# A minibinder against an archaeal exosome subunit

The target was a subunit of the archaeal exosome, an RNA-degrading complex, or possibly one domain of that subunit. The site combined its N-terminal region, parts of two strands, and nearby loops and helices. Design began from a 68-residue minibinder.

Target sequence: MAILHTAMSEIKFLSIRFRAFAQATEIEERVLAAMKFASGTEEVNVTATTGHFGNPITVFETELLKAGQIKNFLGRLAEAHIPENLIGQEEERVDEECAFHFRLDKQKAYLEELALASGRDVIDVRLKVGVYPARREAAVAAIKEWLAD

Starting binder: SKLKLAKELVEEAKQIPGEEAEIIIYYGNIILKFYDEDDPDDEIDDEFDLKIIELAKEVLKAAKKAAQ

Predicted starting complex, target first:
Amino acid sequence: MAILHTAMSEIKFLSIRFRAFAQATEIEERVLAAMKFASGTEEVNVTATTGHFGNPITVFETELLKAGQIKNFLGRLAEAHIPENLIGQEEERVDEECAFHFRLDKQKAYLEELALASGRDVIDVRLKVGVYPARREAAVAAIKEWLAD
Amino acid sequence: SKLKLAKELVEEAKQIPGEEAEIIIYYGNIILKFYDEDDPDDEIDDEFDLKIIELAKEVLKAAKKAAQ
């Protein structure tokens, strides 16, 4: 038990999901480019839907499932100094499914910059944490260690 | 391959009681989901996953010794 706990000080992420919206007045190609830059993948799922008042909304979604893709995104995140700006926010950003949430600036992503959002024009990012036991409290602890690193 | 080894370690851990065996099964199944066993170029290279494999070997070795 102690040996396994000591060696398991590193965090494991299982997946990273990205989601952004384009309103009817937005240039969809720009939102798509922002999504591709933020996620680092060309494979972005695009879904047409309607908003509350029947207005057209386009949903852009992608998910990183491969270890190499996840590692590359985490490296880009660290290079942009984003984890440093999330310290102290772990409890509020971890959900009951052991996922850690933050938002990127959609316009800056289009300009090829990773930065935390300061407004409502965002790319939603969801990092699924692999922890044992798979409980929110364990995920919060793992995220605290990861951000302090 | 390390994927074949991971599969064997998970199956072996299923026969052992205790929290350490449960942890091996949990992370071992994650490893088996992440890598394609049919792709010889998709080798386990994640430092965390490699540590899980090494620790699984130690836990299972200890469990076999304790059963003697």
């Amino acid at each position: 038990m102690a040996i396994l706990h000591t060696a398991m000080s590193e965090i494991k992420f299982l997946s990273i999901r990205f989601r952004a919206f384009a309103q009817a007045t937005e240039i969809e190609e720009r939102v798509l480019a922002a999504m591709k830059f933020a996620s680092g993948t060309e494979e972005v799922n695009v879904t047409a839907t309607t908003g509350h008042f029947g207005n057209p909304i386009t949903v852009f979604e992608t998910e990183l499932l491969k270890a190499g893709q996840i590692k590359n995104f985490l490296g880009r995140l660290a290079e942009a100094h984003i984890p440093e700006n999330l310290i102290g926010q772990e409890e509020e950003r971890v959900d009951e499914e052991c996922a850690f949430h933050f938002r990127l600036d959609k316009q800056k992503a289009y300009l090829e910059e990773l930065a935390l959002a300061s407004g409502r024009d965002v790319i939603d990012v969801r990092l699924k944490v692999g922890v044992y036991p798979a409980r929110r409290e364990a995920a919060v602890a793992a995220i605290k260690e990861w951000l302090a690193d | 391959s390390k994927l074949k080894l991971a599969k064997e370690l998970v199956e072996e851990a299923k026969q052992i009681p205790g929290e350490e065996a449960e942890i091996i099964i949990y992370y071992g199944n994650i490893i088996l989901k992440f890598y394609d066993e049919d792709d010889p170029d998709d080798e386990i290279d994640d430092e965390f996953d490699l540590k899980i494999i090494e620790l699984a070997k130690e836990v299972l070795k200890a469990a076999k010794k304790a059963a003697q």

Every structure and outcome here was computed, and none was tested experimentally. Each trial mutated the best binder so far, called the parent sequence, and was compared with it.

## Helix 2 and its target partners

Trial 1 made I30F in the binder's second helix. Ile30 had no assignable contacts, since the starting design could not be placed reliably on the target. The mutation was predicted to strengthen binding greatly. Phe30 lay against target Leu14 and Lys128, and its broad nonpolar ring may have helped anchor the helix in this sequence. The variant became the parent sequence.

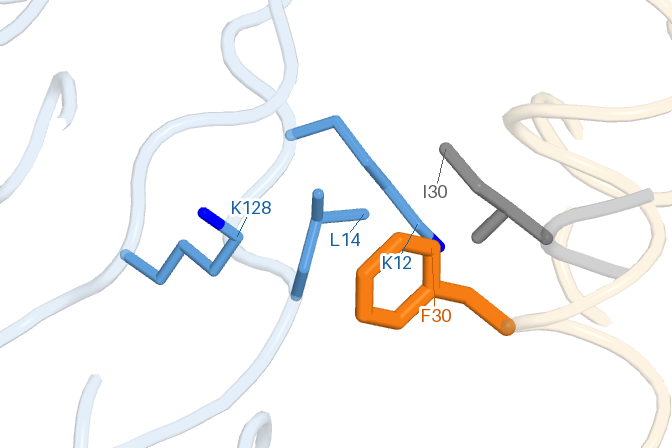
I30F is shown near target Lys12, Leu14 and Lys128, with the old side chain gray, the new one orange and target residues blue, as in all close-ups. Here and below, any dashes link polar atoms that lie close in one sampled model; the discussion ignores those that don't recur across predictions.

Trial 2 combined E20A and F30Y. Glu20 had rested on target Met1, and Phe30 on target Leu14 and Lys128. Per the model, the pair probably lowered affinity sharply. Ala20 only grazed Met1, Tyr30 kept Leu14 but lost Lys128, and binder Lys33 lost its backbone hydrogen bond to target Lys66. New contacts, including a salt bridge from binder Asp46 to target Lys71, did not compensate. Either the shorter side chain or the added hydroxyl could have been responsible.

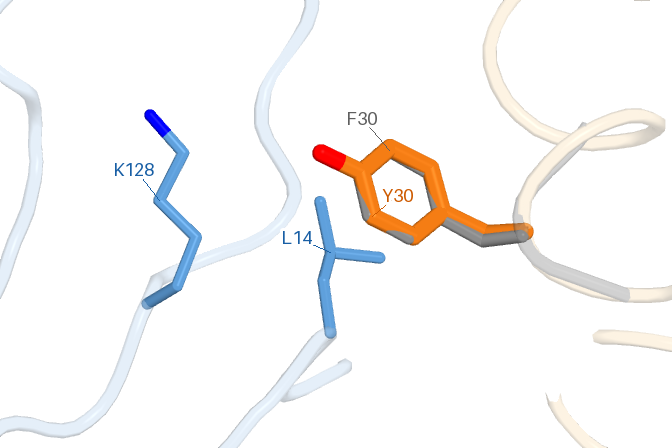
F30Y is shown with target Leu14 and Lys128.

Trial 3 changed Glu20, the contact with target Met1, on its own through E20D. The binder came out likely much looser than the parent sequence in the prediction, and it had no dependable pose. Aspartate keeps the charge but is one carbon shorter and less suited to helices, so reach or helix stability may have suffered.

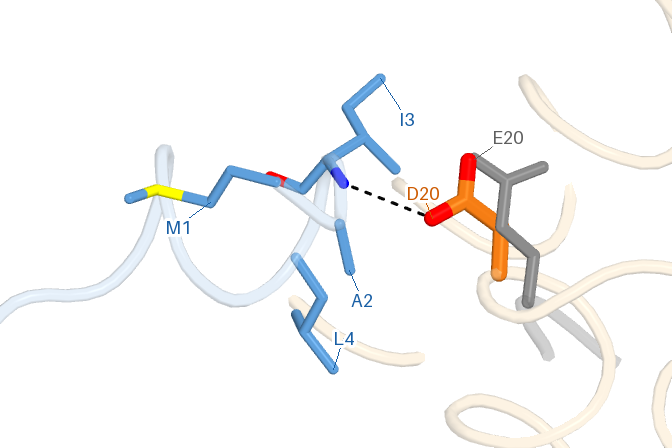
E20D is shown with target Met1, Ala2, Ile3 and Leu4.

Trial 4 tested Y27F. Tyr27 had touched target Leu14 and Gly130 and hydrogen-bonded to the Gly130 backbone. This variant was computed to bind far worse, and its position on the target became uncertain. Phenylalanine lacks only the hydroxyl, which suggested that this particular parent sequence relied on the hydrogen bond.

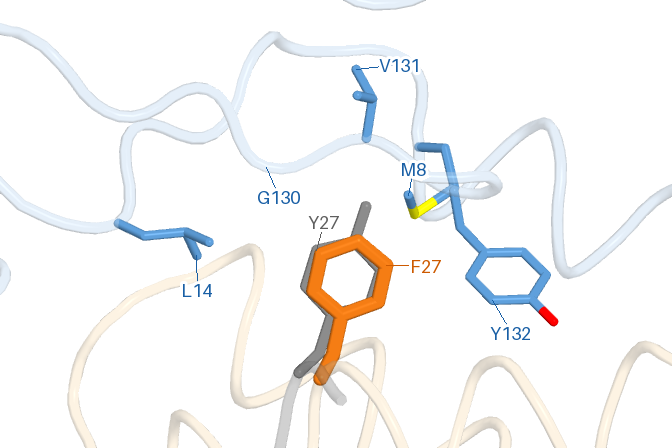
Y27F is shown with target Met8, Leu14, Gly130, Val131 and Tyr132.

Trial 5 paired Y26F with D36T. Tyr26 had packed against target Leu14 and Tyr132 and hydrogen-bonded to the backbone of target Val131, while Asp36, in a binder loop, had brushed target Lys66. With both in place, the binder plausibly bound much more weakly, according to the model. No clear pose remained. Losing the tyrosine's hydrogen bond was a reasonable explanation, although the loop change could also have contributed.

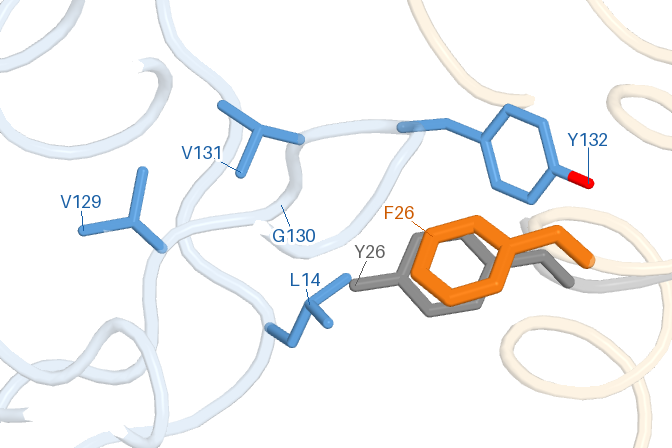
Y26F is shown with target Leu14, Val129, Gly130, Val131 and Tyr132.

Trial 6 made F34Y at the end of helix 2. Phe34 had contacted target Lys12, Leu14 and Ala67, with a backbone-to-backbone hydrogen bond to Ala67. The mutation was predicted to weaken binding substantially. Tyr34 hydrogen-bonded to the backbone of target Phe13 and Leu14 and touched target Leu65, and binder Asp42 and Asp46 gained salt bridges. However, binder residues 34 and 35 both lost Ala67, and binder Lys33 lost its bond to target Lys66. The long, rigid side chain may have made its new bonds at the cost of displacing the helix end.

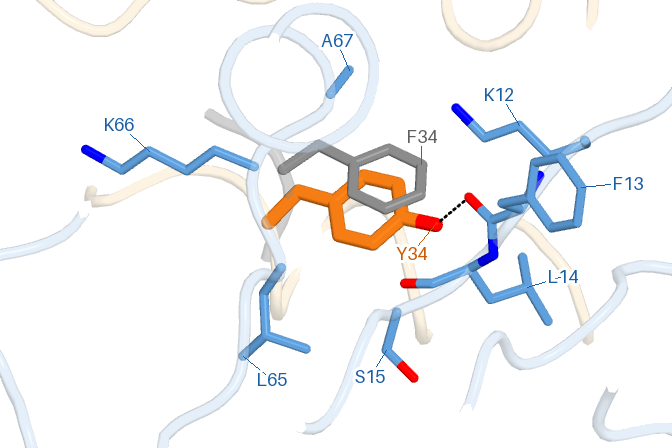
F34Y is shown with target Lys12, Phe13, Leu14, Ser15, Leu65, Lys66 and Ala67.

## Helix 3 and the surface around target Lys12

Trial 7 introduced F48V in the binder's third helix, where Phe48 had lain against target Met8 and Lys12. Per the model, affinity probably fell steeply. The variant could not be placed with confidence. Valine was presumably too small to cover the same surface, and its branched shape also suits helices less well.

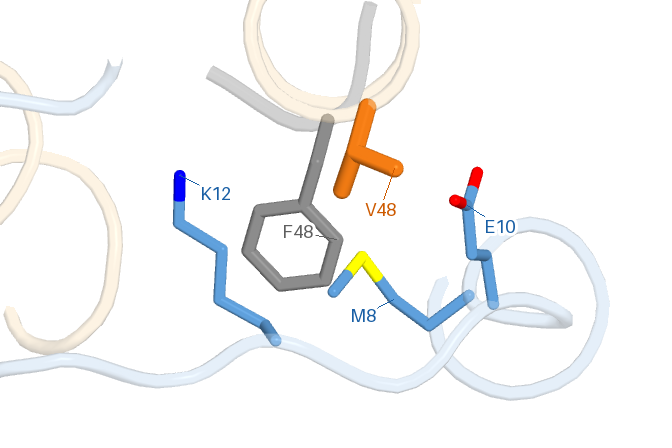
F48V is shown with target Met8, Glu10 and Lys12.

Trial 8 combined P17G and F30H. Pro17, in a binder loop, had no consistent target contact, whereas Phe30 had touched target Leu14 and Lys128. The prediction made this binder likely far looser than the parent sequence. Gly17 stayed clear of the target and His30 kept only Leu14, while binder Tyr26, Phe34 and Tyr35 lost packing on target Leu14, Lys12 and Ala67, respectively. A polar ring beside leucine, a more flexible loop, or both could have caused the decline.

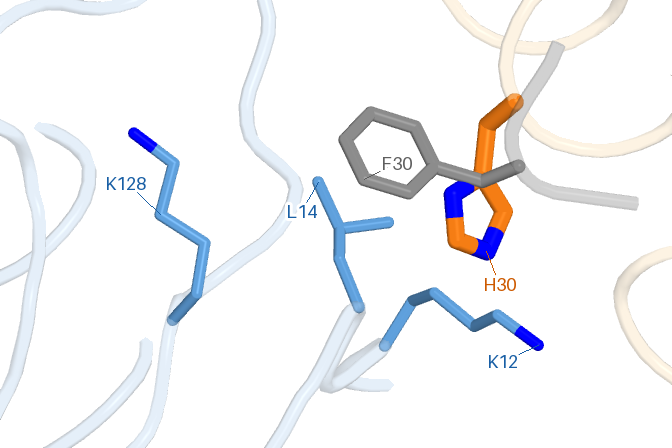
F30H is shown with target Lys12, Leu14 and Lys128.

Trial 9 made F34Q, replacing the ring that touched target Lys12, Leu14 and Ala67. The variant was computed to bind far better. Gln34 hydrogen-bonded to target Lys12 and the backbone of Phe13 and Leu14, while retaining both the packing and the backbone bond with Ala67. Binder Tyr26 and Tyr27 traded target Leu14 for Val131 and Lys12, respectively, and binder Asp46 lost a salt bridge to Lys12. Unlike tyrosine, the slim, flexible amide apparently could satisfy the target backbone without dislodging the helix end. This became the parent sequence.

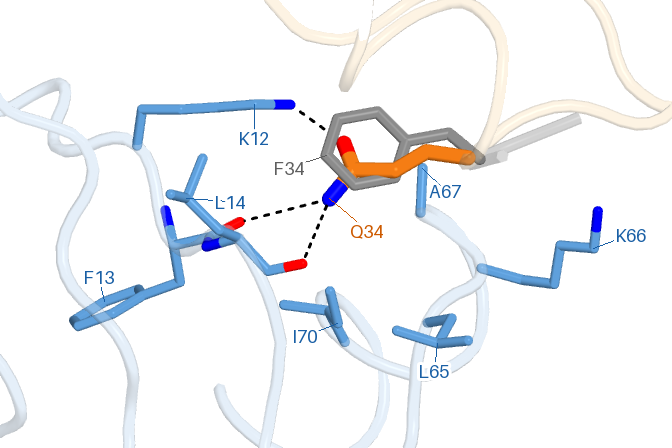
F34Q is shown with target Lys12, Phe13, Leu14, Leu65, Lys66, Ala67 and Ile70.

Trial 10 tested A56S at a helix 3 position with no lasting target contact. With serine in place, the binder plausibly bound much worse, by the model's estimate. Ser56 made no steady contact either, and binder Tyr27 lost its packing on target Lys12. The contacts did little to explain so large a change, though serine may have unsettled the binder's own fold.

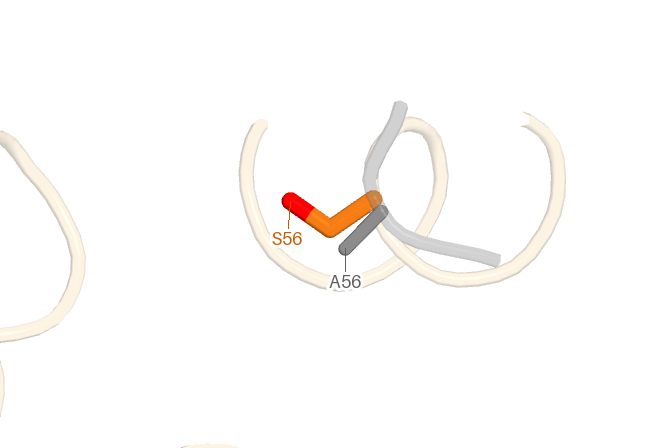
A56S is shown with no target residue close enough to draw.

## The target's N-terminus, Tyr132 and the strand edge

Trial 11 made E20M. In the current parent sequence, Glu20 only skimmed target Met1. The mutation was predicted to leave binding about unchanged. Met20 settled against target Leu4, and binder Gln34 gained contact with target Lys66. Together with E20D, this suggested that length or helix preference mattered more here than charge. The mutation was not kept.

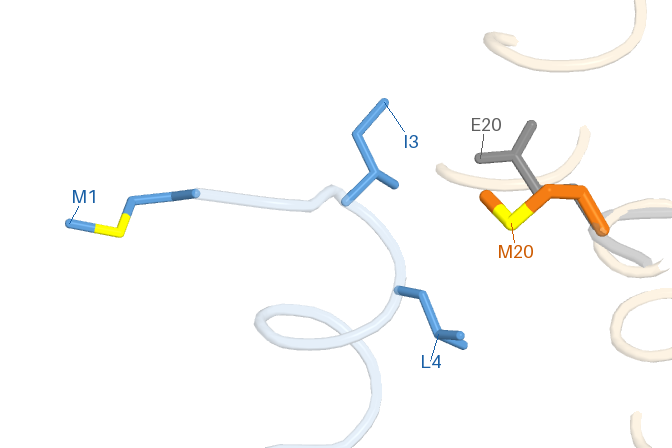
E20M is shown with target Met1, Ile3 and Leu4.

Trial 12 paired E22I with D49W. Glu22 had packed against and hydrogen-bonded to target Tyr132, and Asp49 had formed a salt bridge with target Lys12. Per the model, the pair probably reduced affinity greatly. Ile22 hardly reached Tyr132, while Trp49 lay on target Lys12 and Leu14. Binder Tyr26 lost packing on target Val131 and Tyr132, and binder Tyr27 on Lys12. Nonpolar bulk seemed a poor substitute for the two polar interactions, but neither mutation was tested alone.

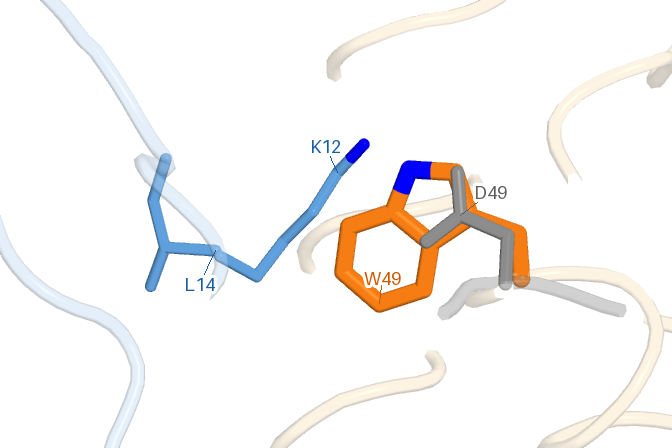
D49W is shown with target Lys12 and Leu14.

Trial 13 combined A6L and F30I. Ala6, in binder helix 1, had no steady target contact, and Phe30 by now touched only target Leu14. The binder was predicted to be likely tighter than the parent sequence, by a clear but moderate margin. Leu6 stayed off the target, Ile30 still packed on Leu14, and binder Gln34 gained target Lys66. Leucine may have improved the binder's internal packing, and the ring at position 30 may have become dispensable once Gln34 was present. Their effects could not be separated, and both passed into the new parent sequence.

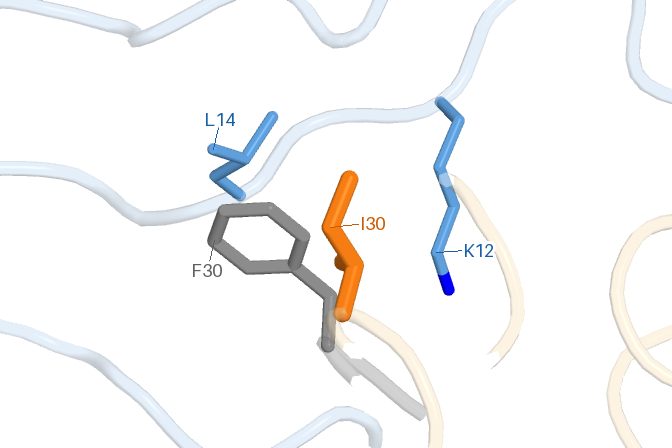
F30I is shown with target Lys12 and Leu14.

Trial 14 brought together E22Q and Y27F. Glu22 had packed on and hydrogen-bonded to target Tyr132, while Tyr27 had touched target Lys12 and Gly130 and bonded to the Gly130 backbone. The variant was computed to bind about the same. Both hydrogen bonds disappeared, but Gln22 still touched Tyr132, and Phe27 kept its packing and added target Val131. Binder Phe48 and Lys51 also reached target Ala7 and Thr6. In contrast to trial 4, the Tyr27 hydroxyl was expendable, perhaps because Gln34 now steadied the interface or because E22Q offset the loss. The parent sequence was retained.

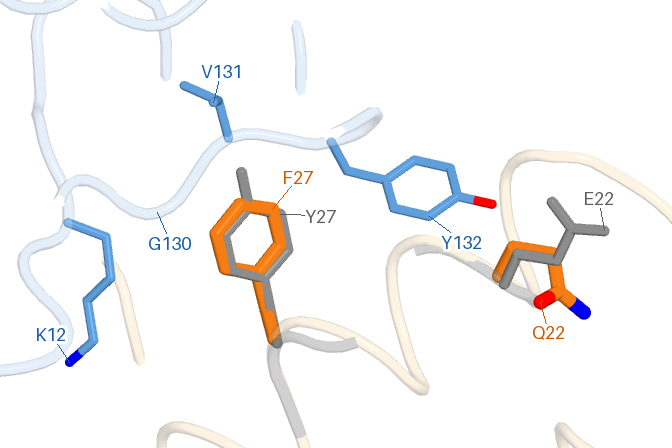
Y27F and E22Q are shown with target Lys12, Gly130, Val131 and Tyr132.

Trial 15 tested Q34E. Gln34 had hydrogen-bonded to target Lys12 and the backbones of Phe13, Leu14 and Ala67, and had packed against target Lys66 and Ala67. With glutamate there, the binder plausibly bound far more weakly, according to the prediction. It no longer had a reliable pose. Glutamate is nearly the same shape, but its charged side chain cannot donate a hydrogen bond and is costly to bury, which probably outweighed any attraction to the nearby lysines.

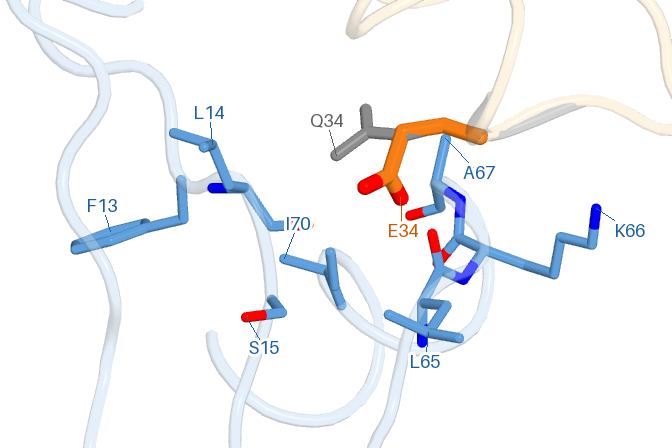
Q34E is shown overlaid on the parent sequence's pose, with target Phe13, Leu14, Ser15, Leu65, Lys66, Ala67 and Ile70.

Trial 16 combined E22I and L55R. Glu22 had contacted and hydrogen-bonded to target Tyr132, and Leu55 had rested on target Leu4. The pair was predicted to weaken binding greatly. The binder shifted, leaving Ile22 without a steady contact while Arg55 packed on and hydrogen-bonded to Tyr132. Binder Tyr27 and Phe48 found new packing, but binder Tyr26 lost target Gly130 and Val131, including its hydrogen bond. Replacing a leucine-leucine contact with a charge may have driven the shift, though E22I had appeared in another unfavorable pair and could equally have contributed.

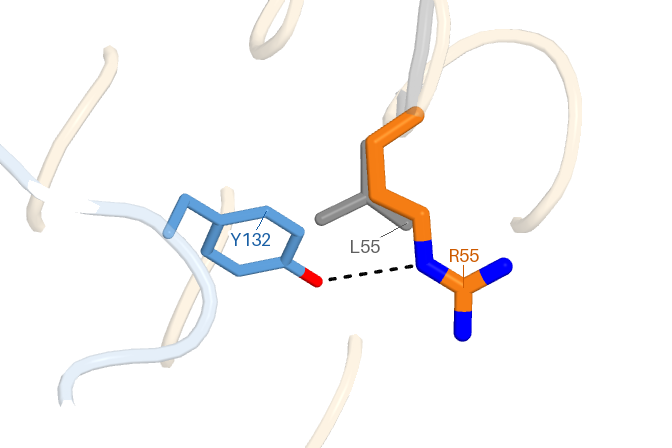
L55R is shown with target Tyr132, with the parent binder overlaid on the variant's pose.

## The whole interface

The best design overall came from trial 13. It had a confidently modelled interface and was predicted to bind far better than the start. Because position 30 had returned to isoleucine, it differed only by A6L and F34Q.

Final binder: SKLKLLKELVEEAKQIPGEEAEIIIYYGNIILKQYDEDDPDDEIDDEFDLKIIELAKEVLKAAKKAAQ

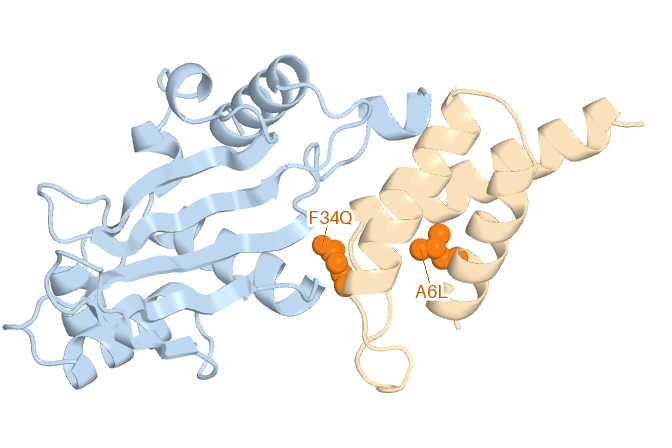
The final complex is shown with the target pale blue, the binder pale orange and the side chains that differ from the start as orange spheres.

The predictions favored an interface carried mainly by binder helix 2. The clearest preference was at position 34, for a neutral, flexible glutamine that bonded to target Lys12 and the Phe13 and Leu14 backbone while staying against Ala67. Phenylalanine, tyrosine and glutamate all fared worse there. Position 30 suited a nonpolar side chain against target Leu14, and variants with tyrosine or histidine did poorly. Aromatic rings at 26 and 27 covered the target's Gly130 to Tyr132 segment. Tyrosine was the safer choice for both, although Phe27 was tolerated in one later variant.

Around that center, the predictions favored a long side chain at 20, glutamate or glutamine at 22 beside target Tyr132, and a large hydrophobic residue at 48. The best design also set Ile23 and Leu55 against target Leu4 and paired Asp49 with target Lys12, though none was tested alone. The predictions argued against shortening residues 20 and 48, placing serine at 56, and trading established hydrogen bonds and salt bridges for nonpolar bulk.